# Antibody Fv variants against a Micromonospora GntR-family regulatory protein

Target, a GntR-family regulatory protein from Micromonospora: MPRVSDRQRIAQDIRDKISSGEYAPGDKLPSLREMIAQYGVSAEPVRSALLILQAEGLIEGHQGKGTYVTPRPEHR

Starting Fv, with heavy (HC) and light (LC) chains each numbered sequentially: VH: QVQLVQSGAEVKKPGASVKVSCKAFGYTFTSDQIHWVRQAPGQGLEWVGWIFPAKGKTRYAQKFQGRVTMTRDTSISTAYMELSRLRSDDTAVYYCARYVKDGSKGLDSWGQGTMVTVSS VL: DIQMTQSPSSVSASVGDRVTIACQASQYVSRYLNWYQQRPGKAPQLLIYAASSLHSGVPSRFSGSGSGTDFTLTINSLQPEDFATYYCQQQWGGVWTFGGGTKLEIK

Predicted structure:
Amino acid sequence: MPRVSDRQRIAQDIRDKISSGEYAPGDKLPSLREMIAQYGVSAEPVRSALLILQAEGLIEGHQGKGTYVTPRPEHR
Amino acid sequence: QVQLVQSGAEVKKPGASVKVSCKAFGYTFTSDQIHWVRQAPGQGLEWVGWIFPAKGKTRYAQKFQGRVTMTRDTSISTAYMELSRLRSDDTAVYYCARYVKDGSKGLDSWGQGTMVTVSS
Amino acid sequence: DIQMTQSPSSVSASVGDRVTIACQASQYVSRYLNWYQQRPGKAPQLLIYAASSLHSGVPSRFSGSGSGTDFTLTINSLQPEDFATYYCQQQWGGVWTFGGGTKLEIK
């Protein structure tokens, strides 16, 4: 089986948690420091995974408050 | 290899409850969610909710909140869906299906369905 | 809840035709969109997950596309066994909804 990169593994794990409902819309994700500890990696793979997820519209950063699962939009 | 086997058809009166079972074979029961999906005669698919068997966490569609309870017995790899205060528009085939969390894949294995008929 | 609108509700086509089925979400769902096939009298079967990924064993004549709110299922070179009803389904944030279905009838 091909080995996935740390950023791909982390991004997929978070996607899976969002789709399964373990992380609900509007939930705050673990901090960068917590994710580094959780995944056993340096900061850069975590940051790269978060950039991927943000580009996909799955998460958003709130300056000074952390990173959140994208909440459901109020109206179309 | 993965197989979900559901309990048999049920006929109920309005106001009663029904409990449908779904026994899982061929995979580690606690690793994946079991979803319940119903289909009224001649109608489309309607999601009822899911249970994650490891800790028993559930999520229900808003329409069923307050009337549905999903449980499991991990010792016999069986999930249950109980729907209370039945009414005639609850008449449907109720399916259980496995959702593989890793990779966010859809419902890859379905039970055979359980017909629940609610009539006065 | 996120509403899923499928169009058309039914379509008649001939063996060998190309058929396209549309699915629109009322809200952004990223690529969390699956397609199912249901033959008469049978349980549904997964065709496509994550908008465009073919489930194991699904023929390559099936393809999916889209992201966000607008999605399509395409069947190239329609076969007699493709006579079925097709459902889209979103799984954003652990709350699922199905589209109303598209019944594909072979002329």

All structures and effects on binding described here come from computation rather than experiment.

## Candidate 1: HC lysine 57 to threonine, HC serine 104 to asparagine

In the starting design, the first parent, HC Lys57 only grazes target Gly21, while HC Ser104 hydrogen-bonds to target Asp16 and Ser19. Together the mutations are predicted to destabilize the complex strongly, and are dropped. No reliable pose emerges. Asparagine may fit the serine's site poorly, but neither mutation is tested alone.

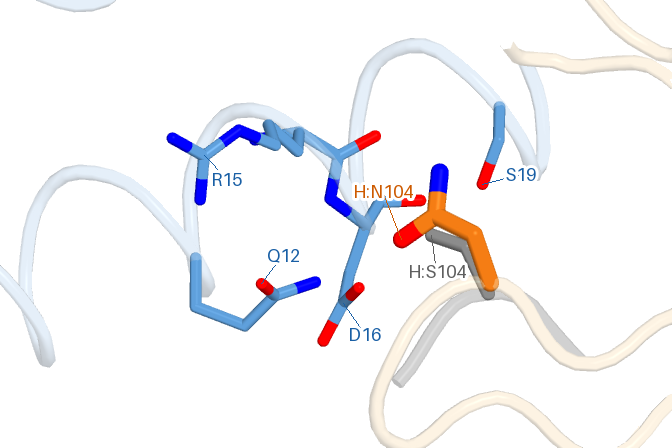
HC serine 104 to asparagine, overlaid on the parent's pose, with the old side chain gray, the new one orange and target Gln12, Arg15, Asp16 and Ser19 blue. Throughout, dashed lines are the polar contacts of just the one model drawn; the text goes by what most predictions agree on, which may be fewer bonds.

## Candidate 2: HC aspartate 102 to serine, LC tryptophan 92 to aspartate

HC Asp102 sits near the like-charged target Asp16, and LC Trp92 rests against target Leu58 and Thr70. Predicted stability is about the same, so the parent stays. LC Asp92 gives up the packing and makes a backbone hydrogen bond to target Arg72. HC Ser102 removes a repulsion, which may offset that loss.

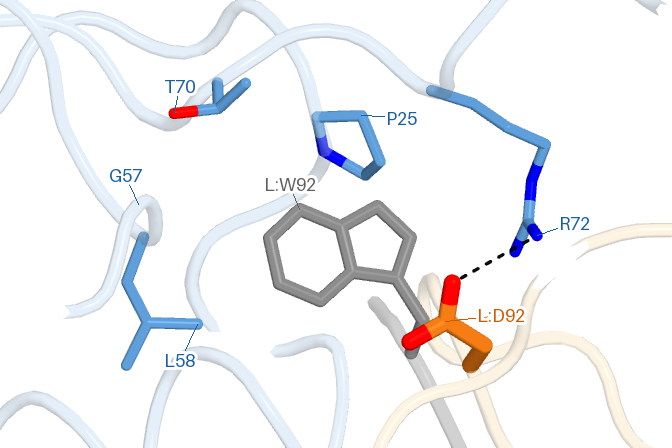
LC tryptophan 92 to aspartate, near target Leu58, Thr70 and Arg72.

## Candidate 3: LC tryptophan 92 to phenylalanine

A smaller ring replaces the indole lying against target Leu58 and Thr70. This is predicted to destabilize the complex and is not kept. Without a trustworthy pose, the contacts offer no explanation.

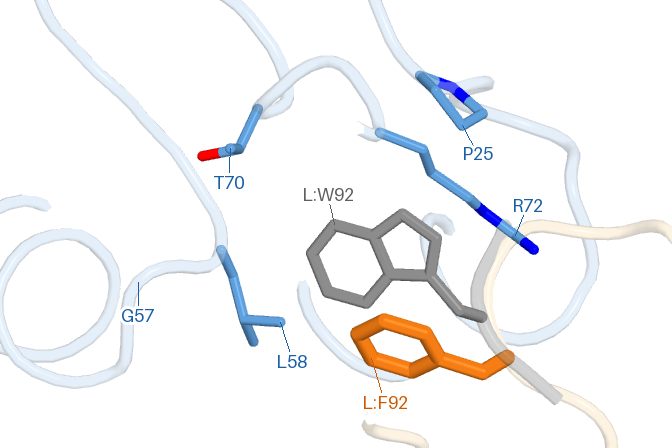
LC tryptophan 92 to phenylalanine, near target Pro25, Leu58 and Thr70.

## Candidate 4: LC tyrosine 32 to phenylalanine

LC Tyr32, in CDR-L1, hydrogen-bonds to the target's Arg15 backbone and touches its Ile18, Ser19 and Leu58. Removing the hydroxyl is predicted to stabilize the complex, and this candidate becomes the parent. LC Phe32 keeps the packing and now leans on target Arg15. In this fairly nonpolar spot, the hydrogen bond probably does not repay the cost of stripping water from the hydroxyl.

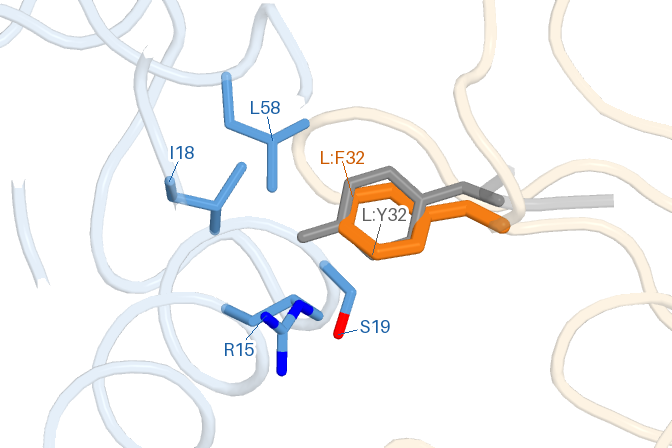
LC tyrosine 32 to phenylalanine, among target Arg15, Ile18, Ser19 and Leu58.

## Candidate 5: HC tyrosine 99 to phenylalanine, HC aspartate 102 to lysine

In CDR-H3, HC Tyr99 hydrogen-bonds to target Ser19 and rests on target Ser20, while HC Asp102 still neighbors target Asp16. The pair is predicted to stabilize the complex, and both carry forward. HC Phe99 retains only the packing, HC Lys102 skims target Asp16, and the LC Tyr28 backbone gains a hydrogen bond to target Arg72. Relief of charge repulsion is a plausible reason, though the two contributions cannot be separated.

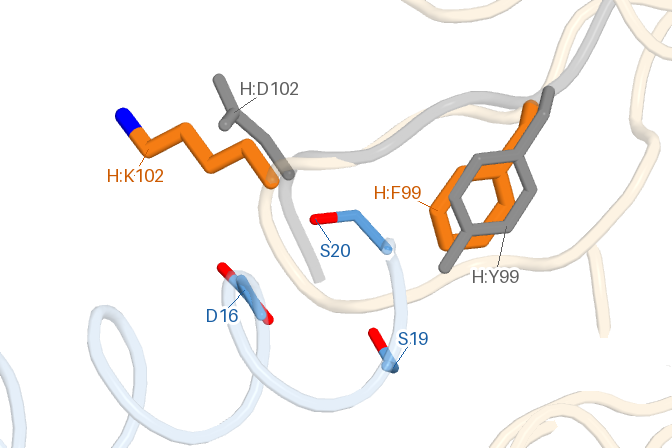
HC tyrosine 99 to phenylalanine and aspartate 102 to lysine, with target Asp16, Ser19 and Ser20.

## Candidate 6: HC phenylalanine 99 to glutamine, HC serine 104 to histidine

HC Phe99 covers target Ser20, and HC Ser104 bonds to Asp16 and Ser19 on the same target helix. Strong destabilization is predicted, and the parent stands. The model finds no dependable pose, so lost ring packing and crowding by histidine are only possibilities.

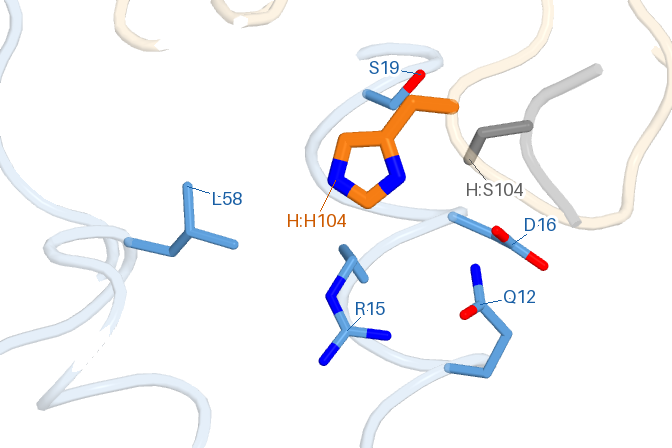
HC serine 104 to histidine, beside target Arg15, Asp16 and Ser19.

## Candidate 7: HC serine 104 to threonine

This adds a methyl group to the side chain bridging target Asp16 and Ser19. The mutation is predicted to destabilize the complex and is discarded. HC Thr104 still hydrogen-bonds to target Asp16 but merely touches target Ser19. The branch probably keeps the hydroxyl from reaching both partners.

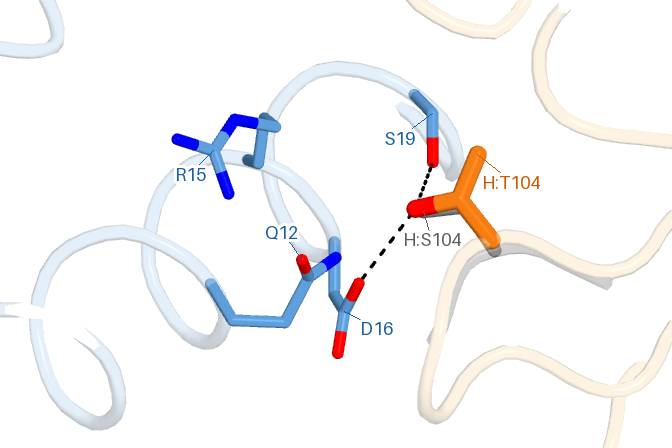
HC serine 104 to threonine, beside target Asp16 and Ser19.

## Candidate 8: LC tryptophan 92 to tyrosine

In the current parent, LC Trp92 contacts target Pro25, Leu58, Thr70 and Arg72. Predicted stability hardly moves, and tryptophan stays. LC Tyr92 still touches target Leu58 and hydrogen-bonds to the target's Thr70 backbone, perhaps compensating for its smaller surface.

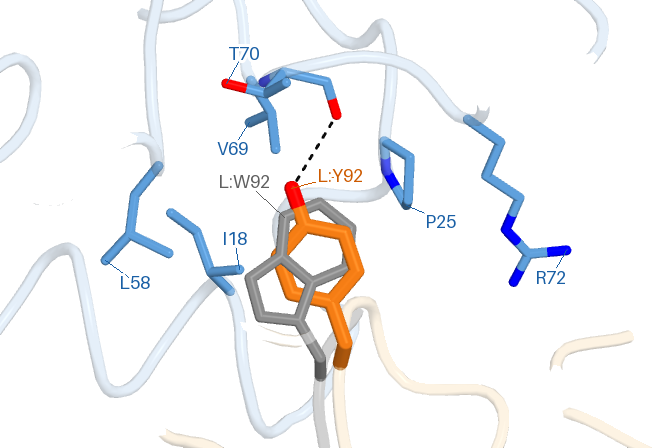
LC tryptophan 92 to tyrosine, with target Pro25, Leu58, Thr70 and Arg72.

## Candidate 9: LC tryptophan 92 to phenylalanine, LC tryptophan 96 to leucine

In CDR-L3, LC Trp92 spans the patch around target Leu58, whereas LC Trp96 only brushes target Ser19. The combination is predicted to stabilize the complex and becomes the parent. LC Phe92 nestles against the target's hydrophobic Ile18, Pro25 and Leu58, and LC Leu96 makes no lasting target contact.

Phenylalanine fares worse alone in candidate 3, so context appears to matter. Leucine may give the loop room to settle, but the parent has also changed in between.

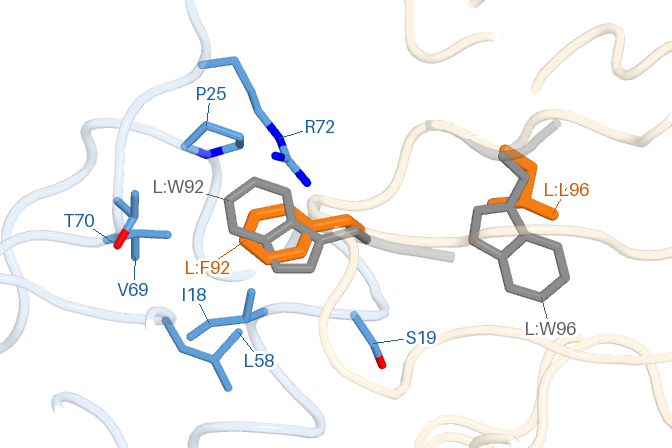
LC tryptophan 92 to phenylalanine and tryptophan 96 to leucine, with target Ile18, Ser19, Pro25 and Leu58.

## Candidate 10: LC tyrosine 28 to glutamate

LC Tyr28 hydrogen-bonds to the target's Glu56 backbone and lies against its Gly57. The prediction is essentially neutral, leaving the parent in place. LC Glu28 instead makes a backbone hydrogen bond to target Arg72, suggesting that the ring's contacts are replaceable.

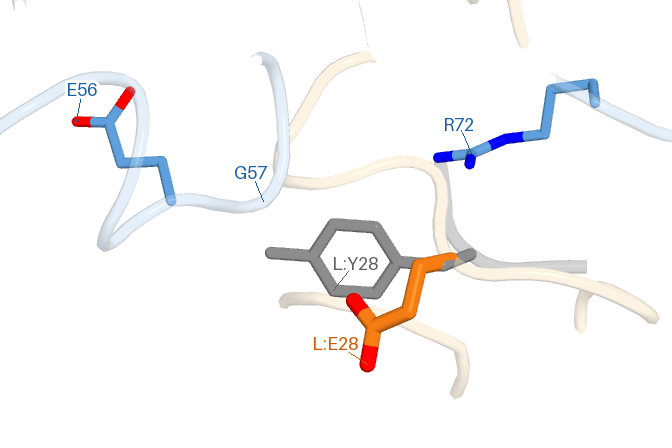
LC tyrosine 28 to glutamate, near target Glu56, Gly57 and Arg72.

## Candidate 11: LC glycine 93 to glutamate

LC Gly93 pairs backbone to backbone with target Ile18. Glutamate is predicted to destabilize the complex severely and is rejected. It keeps that bond, touches target Pro25 and even forms a salt bridge with target Arg72, but LC Phe92 loses its own contact with that proline. The added side chain may displace its neighbor or strain a backbone shape suited to glycine.

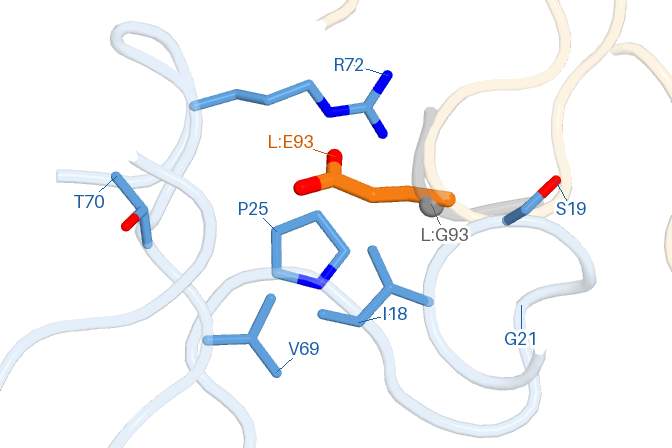
LC glycine 93 to glutamate, with target Ile18, Pro25 and Arg72.

## Candidate 12: LC tyrosine 28 to aspartate, LC phenylalanine 92 to tyrosine

LC Tyr28 meets target Glu56 and Gly57, and LC Phe92 meets target Ile18, Pro25 and Leu58. Little change in stability is predicted, so neither mutation is adopted. LC Asp28 bonds through its backbone to target Arg72. LC Tyr92 preserves the packing, reaches target Arg72 and hydrogen-bonds to the target's Thr70 backbone. The ring seems to matter more than the hydroxyl.

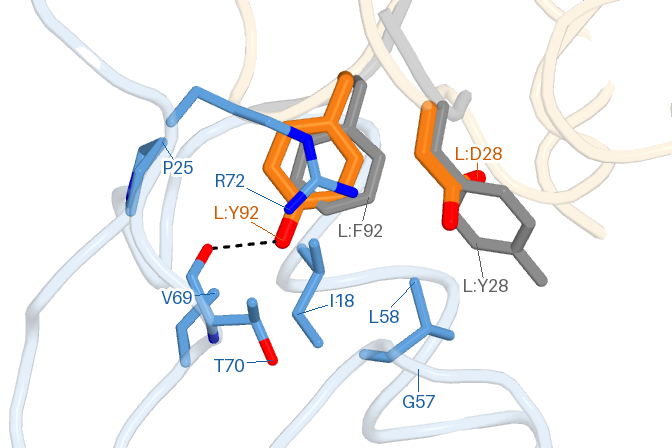
LC tyrosine 28 to aspartate and phenylalanine 92 to tyrosine, with target Gly57, Leu58, Thr70 and Arg72.

## Candidate 13: LC phenylalanine 92 to glutamate

A carboxylate replaces the ring facing target Ile18, Pro25 and Leu58. The complex is predicted to be greatly destabilized, and phenylalanine remains. The pose shifts, and LC Glu92 scarcely reaches target Arg72. Lost hydrophobic packing is the likely cost. Aspartate is tolerated here in candidate 2, but in a different parent and alongside a possibly compensating mutation.

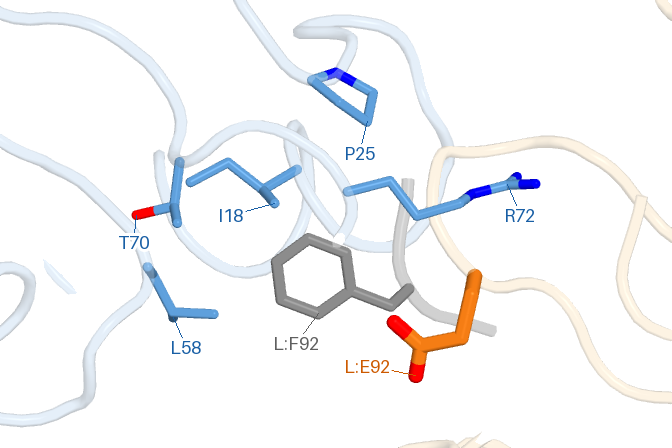
LC phenylalanine 92 to glutamate, with target Ile18, Pro25, Leu58 and Arg72.

## Candidate 14: HC glutamine 33 to valine, HC phenylalanine 99 to tryptophan

HC Gln33, in CDR-H1, hydrogen-bonds to the backbone of target Ser20, a residue HC Phe99 also touches. These mutations are predicted to destabilize the complex sharply and are set aside. HC Val33 loses steady contact, while HC Trp99 covers target Ser19 and Ser20. The missing bond, the bulkier ring or both could be responsible.

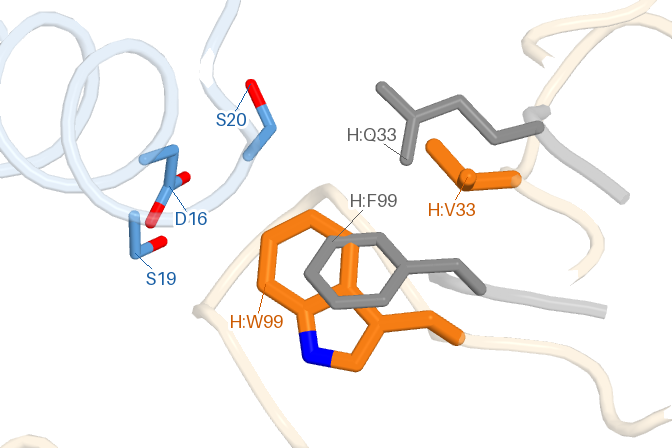
HC glutamine 33 to valine and phenylalanine 99 to tryptophan, with target Asp16, Ser19 and Ser20.

## Candidate 15: HC lysine 101 to glutamate, LC glycine 93 to leucine

HC Lys101 lies along target Asp16 and Ser20 and forms a salt bridge with target Glu22. LC Gly93 bonds to the target's Ile18 backbone. A large destabilization is predicted, so the parent is retained. HC Glu101 gains a hydrogen bond to target Ser20 but faces the like charge of target Glu22. LC Leu93 touches target Pro25 and Arg72 but loses the backbone bond. Both changes plausibly contribute.

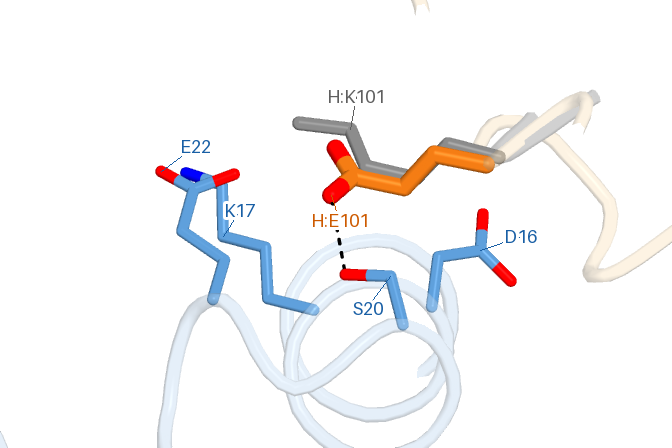
HC lysine 101 to glutamate, with target Asp16, Lys17, Ser20 and Glu22.

## Candidate 16: HC glutamine 33 to leucine, HC tryptophan 50 to serine

HC Gln33 bonds to the backbone of target Ser20, which HC Trp50 in CDR-H2 only grazes. Predicted stability is roughly level, and the parent stays. HC Leu33 loses the bond and HC Ser50 has no steady contact. However, HC Arg59 now bonds to the target's Gly21 backbone and HC Phe99 reaches target Ser19, possibly making up the difference.

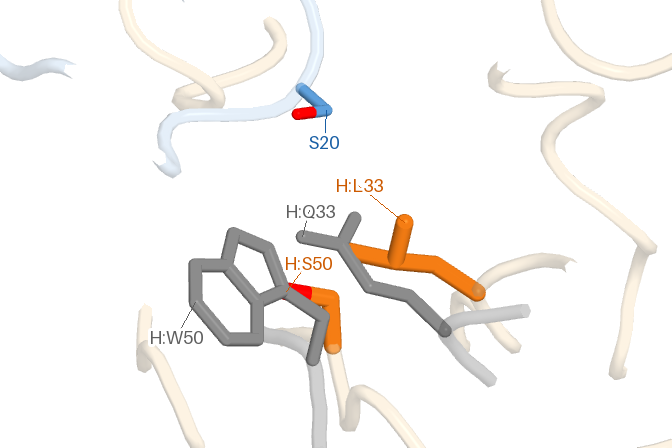
HC glutamine 33 to leucine and tryptophan 50 to serine, near target Ser20.

## The resulting design and the target's preferences

The best design overall is candidate 9: VH: QVQLVQSGAEVKKPGASVKVSCKAFGYTFTSDQIHWVRQAPGQGLEWVGWIFPAKGKTRYAQKFQGRVTMTRDTSISTAYMELSRLRSDDTAVYYCARFVKKGSKGLDSWGQGTMVTVSS VL: DIQMTQSPSSVSASVGDRVTIACQASQYVSRFLNWYQQRPGKAPQLLIYAASSLHSGVPSRFSGSGSGTDFTLTINSLQPEDFATYYCQQQFGGVLTFGGGTKLEIK

It carries HC Phe99 and Lys102 with LC Phe32, Phe92 and Leu96. Together these are predicted to stabilize the complex greatly relative to the start, with moderate confidence in the modelled interface.

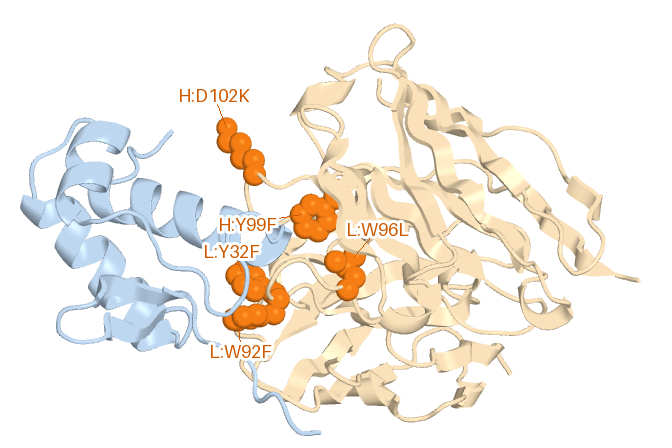
The final complex, with the target pale blue, the binder pale orange and side chains that differ from the start as orange spheres.

The predictions favor a binder that grips the target helix from Arg15 to Ser20 and covers the neighboring hydrophobic patch of Ile18, Pro25 and Leu58. Aromatic rings supply the packing: phenylalanine at LC 32 and HC 99, and phenylalanine or tyrosine at LC 92, where the preference depends on context.

For polar contacts, they favor a small serine at HC 104 bridging target Asp16 and Ser19, lysine at HC 101 opposite target Glu22, and backbone pairing of LC Gly93 and Gly94 with target Ile18 and Ser19. LC 28 tolerates acidic replacements, while the evidence at HC 33 is mixed. The predictions argue against larger residues at HC 104 or LC 93, negative charge near target Asp16 and Glu22, and glutamate in place of the ring at LC 92.